# Mutating a minibinder against an actinomycete fibronectin type-III domain-containing protein

Target sequence: MTVVKSLDTPPAVGNFDDTVLVQISSASYTEGVPEVGVTFVAPTSGRVLITIGGGLRDNGANATRVFMAPQVFEDDSDGTVVLSPTVGQYGIGSAGEQSEFMYYSRTSLLSDLTPGRVYYARVMHQTSNTPGSPTADIACREITVSPA

Starting binder, 94 residues: SLSEIKKITIVGEKKKDKDGNPIYEVEVEVGGKKIKKEIPQNHKAAMKLAKEILKDFADELKGVDPNFVKKAAALQVQALEQSDEPVKTELENQ

Structure prediction before any mutation:
Amino acid sequence: MTVVKSLDTPPAVGNFDDTVLVQISSASYTEGVPEVGVTFVAPTSGRVLITIGGGLRDNGANATRVFMAPQVFEDDSDGTVVLSPTVGQYGIGSAGEQSEFMYYSRTSLLSDLTPGRVYYARVMHQTSNTPGSPTADIACREITVSPA
Amino acid sequence: SLSEIKKITIVGEKKKDKDGNPIYEVEVEVGGKKIKKEIPQNHKAAMKLAKEILKDFADELKGVDPNFVKKAAALQVQALEQSDEPVKTELENQ
């Protein structure tokens, strides 16, 4: 039997899904199916490192870029948003005109969390446009959250 | 009971319900009262468990910060996600 006793957070947590999301076309960030996220408890520092990763491509057919970024909530996905997904901060993105999957990763510091409070972090994705014949795909979506 | 509660204990394990759906089966103890719960294994499991504890132990948890219960539930679910063995979570109210 494993016993958990702590005011401290547990070790790093992570989630991964190998479903390929094909022909994505939303120019607004969405969580996808299945959703890839983790619940975590903020450490006493109030800081975590968030690492996201994924394979991004547009199959080279057009200049569609693919973006991923974390979204963080208090409690669960019904809770208050404490980090919104953005293109330039905390996120990753393809170069465009990528015929093969390129695998990207980014680690970012999220500060000012309430120590001991429960949060939920998930990966979100979007495209740069909504082409009539979508060719953008995402593979191997991953997120980890580590106390800092 | 009107006494302050200083401790919550949750013991649980991964199981499947009668239809084969993955669940957490847990037993929660607060103030000498024990209740069993079945919680679906999904990303809302921790908050669902926390809400059910706050409801079922409302008298025993009077005056206790709800975030204490949420933390206990989150730690329990986190540990269960990473273990095929039973998990016991024990926290004392600050």

The site on this fibronectin type-III domain-containing protein spanned several strands and loops. The binder's fourth strand paired with target Thr2 and Val4 through backbone hydrogen bonds, while its second helix lay across target Thr39, Val41 and Val118. Nearby, binder lysines met an acidic target loop carrying Asp75, Asp76 and Asp78.

All structures and binding effects here were computed, and experiments might show otherwise. Each trial mutated the best design so far, called the parent.

## Trial 1. K44P/K70Y/E90K

Binder Lys44, Lys70 and Glu90 formed salt bridges with target Asp78, Asp75 and Lys5, respectively. When assessed, K44P/K70Y/E90K was predicted to underperform the parent by a wide margin and was dropped. The variant could not be placed reliably on the target. Lost charge pairing was a plausible cause, although no single mutation could be blamed.

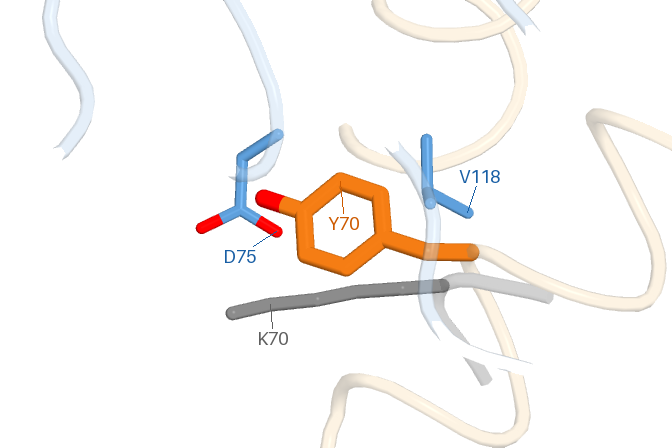
K70Y near target Asp75 and Val118, with the old side chain gray, the new one orange and target residues blue. Throughout, dashed lines are the polar contacts of just the one model drawn; the description keeps to bonds found in a majority of the models.

## Trial 2. K88L

Binder Lys88, in the fourth strand, rested against target Met1 and paired its backbone with Thr2 and Val4. The K88L variant and the parent were expected to bind about equally, so the parent stayed. Leucine kept those contacts and reached target Val3, while binder Glu85 met target Thr2. The extra packing apparently added little.

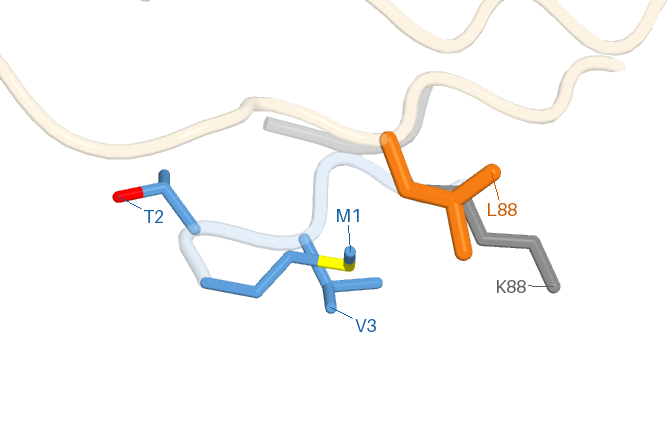
K88L beside target Met1, Thr2 and Val3.

## Trial 3. L75R

Binder Leu75, on the second helix, made nonpolar contact with target Val4, Pro10 and Val41. Relative to the parent, L75R probably bound about the same, as modelled, and was not kept. Arginine lost Pro10 but still touched both valines, perhaps because its aliphatic stem could stand in for leucine.

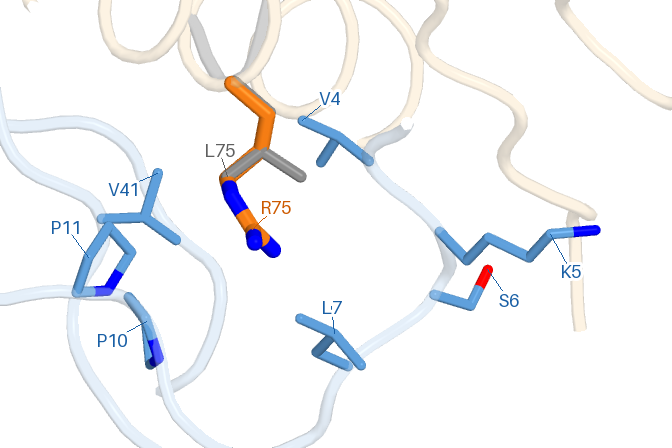
L75R with target Val4, Pro10, Val41 and their neighbors.

## Trial 4. K88R

K88R preserved the positive charge of binder Lys88, which lay against target Met1. According to the prediction, the variant bound much like the parent, which was retained. Arginine kept the Met1 contact and the backbone pairing, suggesting that its guanidinium group offered nothing extra. Elsewhere, binder His43 lost contact with target Glu35.

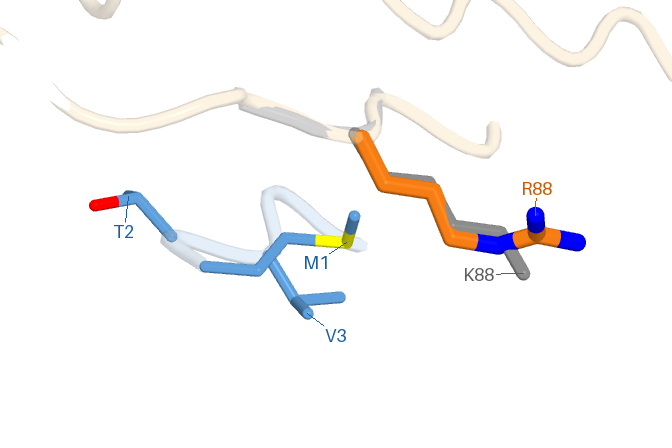
K88R beside target Met1, Thr2 and Val3.

## Trial 5. E85N

Binder Glu85, in the loop before the fourth strand, only grazed target Met1. On assessment, E85N was predicted to perform like the parent and was set aside. Asparagine found no lasting contact, so the charge at this peripheral position seemed unimportant.

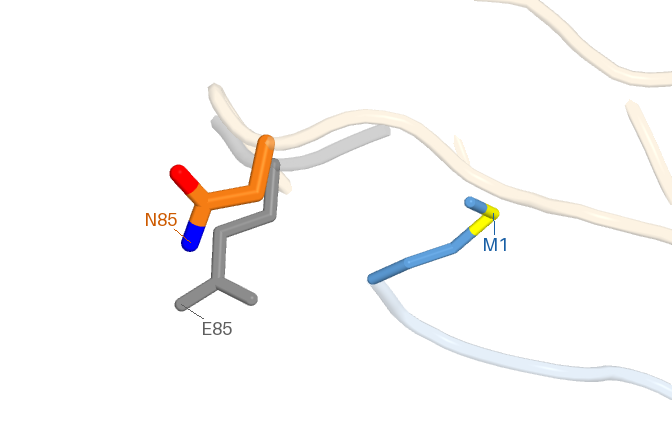
E85N near target Met1.

## Trial 6. Q78E/A79L/T89M

On the binder's second helix, Gln78 touched target Val13 and hydrogen-bonded to the Thr39 backbone. Binder Ala79 brushed target Val4, which binder Thr89 contacted from the fourth strand. Set against the parent, Q78E/A79L/T89M had weaker predicted binding and was discarded.

Glu78 lay against target Val13 and Thr39 without the hydrogen bond. Leu79 and Met89 both contacted target Val4, while binder Leu75 shifted from it to target Leu7. Charged glutamate cannot donate a hydrogen bond as an amide can, which may have mattered, but crowding around Val4 was also possible.

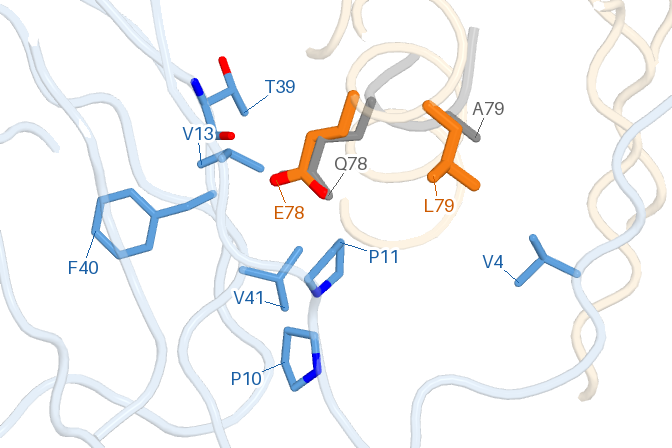
Q78E and A79L with target residues including Val4, Val13 and Thr39.

## Trial 7. A74I

Binder Ala74, on the second helix, set its methyl group against target Val118. Relative to the parent, A74I was predicted to bind far worse and was rejected. No dependable bound arrangement emerged. The helix probably sat too close to the target here to accommodate a larger, branched side chain, even a hydrophobic one.

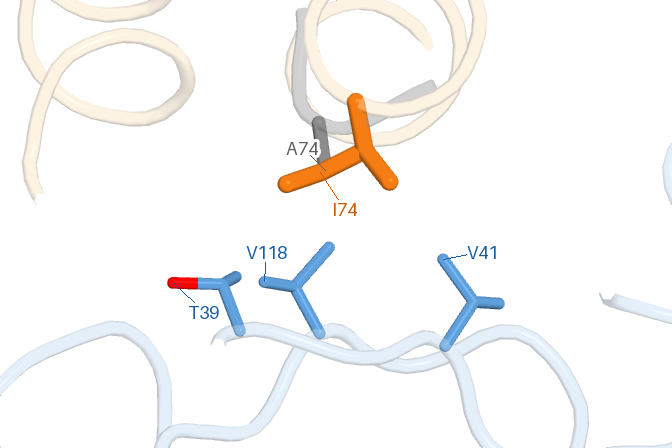
A74I with target Thr39, Val41 and Val118.

## Trial 8. Q94I

Gln94, the binder's last residue, had no stable contact with the target. According to the prediction, Q94I bound about as well as the parent, which remained in place. Isoleucine found no partner either, probably because the chain end lay outside the interface.

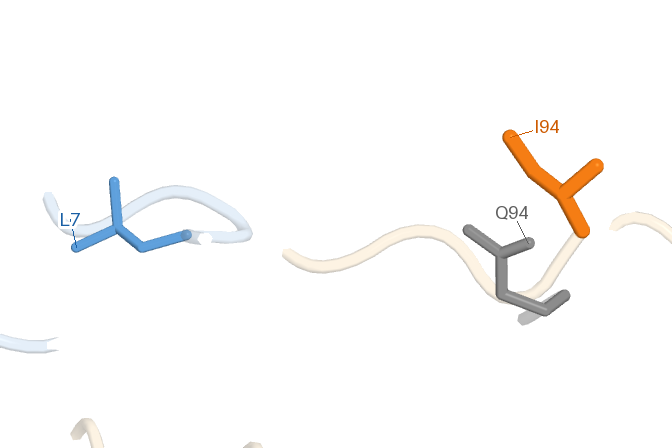
Q94I with target Leu7.

## Trial 9. K71P/P86E/E90S

Binder Lys71, on the second helix, touched target Val41 and hydrogen-bonded to the Leu7 backbone. Binder Pro86 contacted target Met1 and paired with Thr2, while binder Glu90 paired with target Val4 and formed a salt bridge with Lys5. Assessed together, K71P/P86E/E90S roughly matched the parent in computed binding and was not adopted.

Glu86 and Ser90 only skimmed the target. Pro71 nestled against target Leu7, Val41 and Val118, and binder Leu91 also reached Leu7. New nonpolar packing may have offset the lost polar contacts.

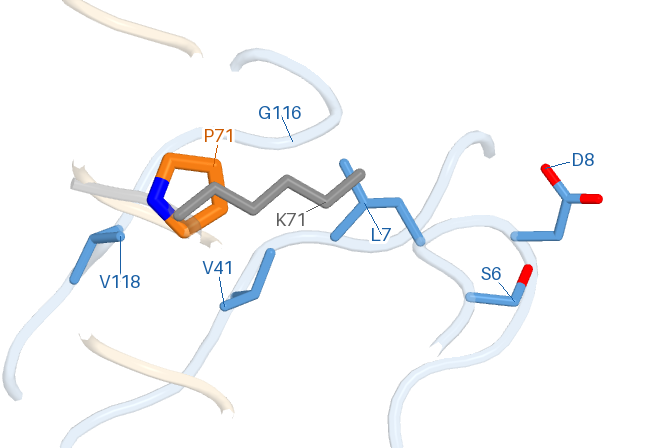
K71P among target residues including Leu7, Val41 and Val118.

## Trial 10. K88E

K88E reversed the charge of binder Lys88, which touched target Met1 and paired with Thr2 and Val4. Variant and parent came out about level in predicted affinity, and the parent stayed. Glutamate preserved the same contacts, consistent with a position that worked mainly through its backbone.

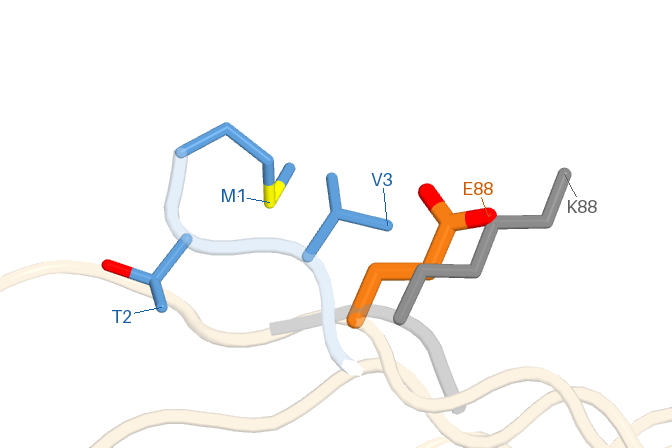
K88E beside target Met1, Thr2 and Val3.

## Trial 11. L75K/Q78N/Q94N

Binder Leu75 contacted target Val4, Pro10 and Val41, binder Gln78 engaged target Val13 and the Thr39 backbone, and binder Gln94 had no regular partner. Relative to the parent, L75K/Q78N/Q94N was expected to bind about the same and was not carried forward.

Lys75 made only glancing contact, Asn78 kept the hydrogen bond but left Val13, and Asn94 remained free. Binder Asn67 gained a hydrogen bond to target Arg117. Gains and losses might have cancelled, but this trial could not separate them.

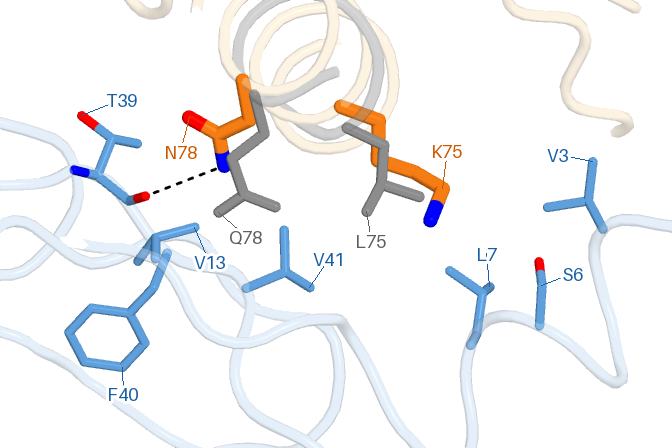
Q78N and L75K with target residues including Leu7, Val13, Thr39 and Val41.

## Trial 12. K88V

K88V put a strand-favoring residue in place of binder Lys88, next to target Met1. According to the prediction, binding was essentially unchanged, so the parent was retained. The Met1 contact and backbone pairing survived again, as they had with leucine, arginine and glutamate. Side-chain identity appeared to matter little here.

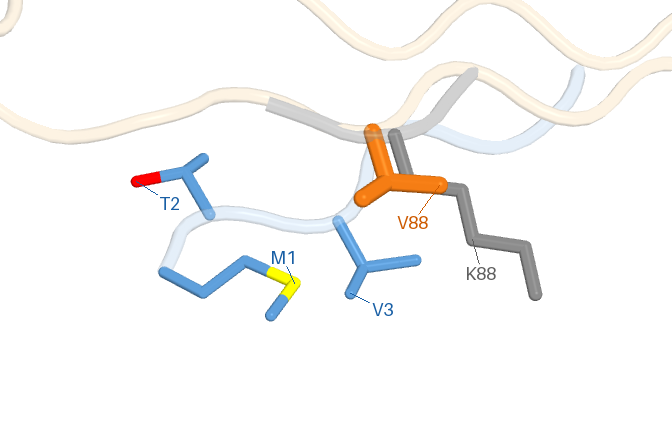
K88V beside target Met1, Thr2 and Val3.

## Trial 13. A46R/A74V/V87F

Binder Ala46, on the first helix, lightly touched target Thr39, and binder Ala74 sat against target Val118. In the fourth strand, binder Val87 grazed target Met1, Thr2 and Val4. When assessed, A46R/A74V/V87F fell far below the parent in predicted binding and was dropped.

No reliable complex was obtained. Valine at position 74 may have caused the crowding suspected with isoleucine, although the other enlarged side chains could also have contributed.

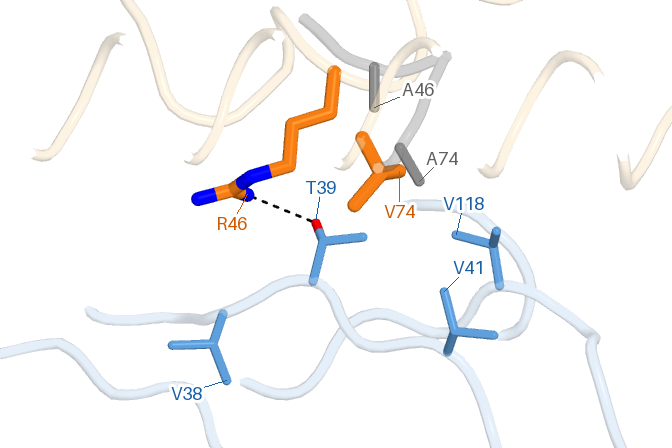
A74V and A46R with target Val38, Thr39, Val41 and Val118.

## Trial 14. Q78N

Q78N shortened binder Gln78, which touched target Val13 and hydrogen-bonded to the Thr39 backbone. Set against the parent, the variant was predicted to bind more tightly, and it became the new parent.

Asparagine made the same contacts, so these alone did not explain the gain. A shorter amide may have held the hydrogen bond with less flexibility to give up. In trial 11, the accompanying mutations, more plausibly L75K, could have masked this benefit.

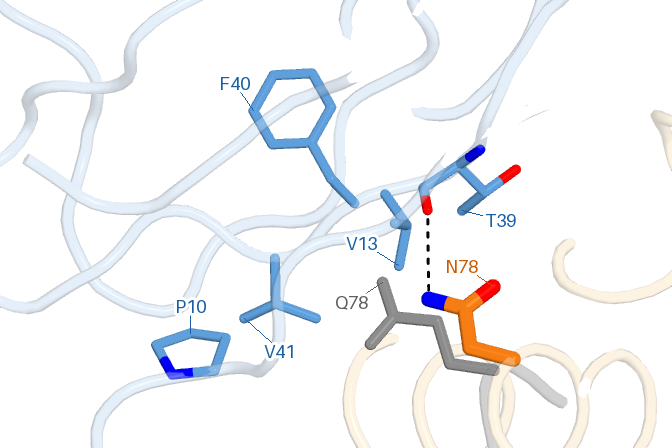
Q78N with target Pro10, Val13, Thr39, Phe40 and Val41.

## Trial 15. D56E/K71M/L91F

In the new parent, binder Lys71 touched target Val41, while binder Asp56 on the first helix and Leu91 on the fourth strand had no persistent target contact. Relative to that parent, D56E/K71M/L91F was predicted to bind better and was kept.

Phe91 lay against target Lys5 and Ser6, Met71 stayed on target Val41, and Glu56 remained unengaged. The aromatic ring may have extended the strand's packing, and methionine may have suited the nonpolar valine better than lysine did. None of these mutations was tested alone.

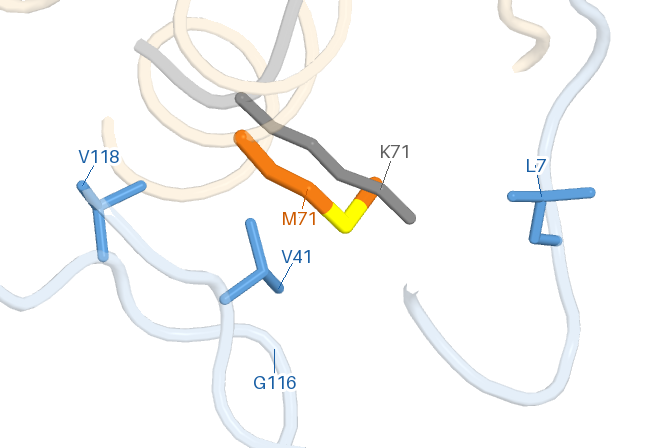
K71M with target Leu7, Val41, Gly116 and Val118.

## Final design

The best design carried D56E/K71M/Q78N/L91F. It was predicted to bind better than the starting binder, and its interface was modelled with confidence.

Final sequence: SLSEIKKITIVGEKKKDKDGNPIYEVEVEVGGKKIKKEIPQNHKAAMKLAKEILKEFADELKGVDPNFVKMAAALQVNALEQSDEPVKTEFENQ

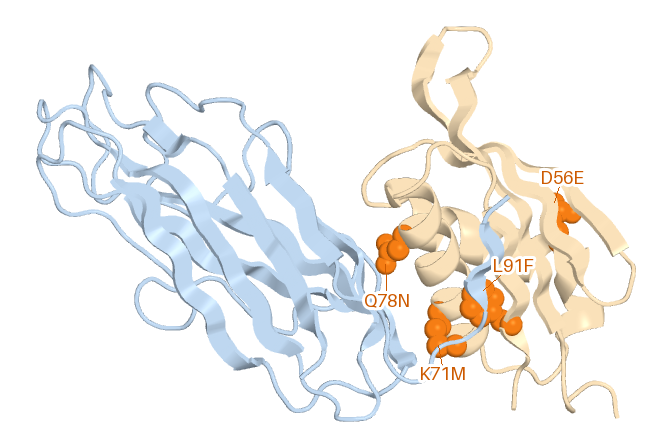
The final complex, with the target pale blue, the binder pale orange and the side chains changed from the start as orange spheres.

## What this target wanted from a binder

The predictions favored a binder strand, around positions 86 to 90, paired with the backbone of target Thr2 and Val4. Binder position 88 accepted positive, negative and nonpolar side chains alike, and mutations at 85 and 94 made little difference.

On the binder's second helix, they favored a small alanine at 74 against target Val118 and a short amide at 78 bonded to the target Thr39 backbone. Leucine or arginine served at 75 beside target Val41. Nonpolar Met71 and aromatic Phe91 were favored as part of a set with Glu56.

The best binder also kept Lys44 and Lys70 paired with the target's acidic loop, and Glu90 with target Lys5. Its His43, Met47 and Asn67 contacted target Tyr120, Val118 and Arg117, respectively, but were never varied. The predictions argued most clearly against branched bulk at 74. From combined mutations only, they also discouraged an acid at 78 and removing the salt bridges together.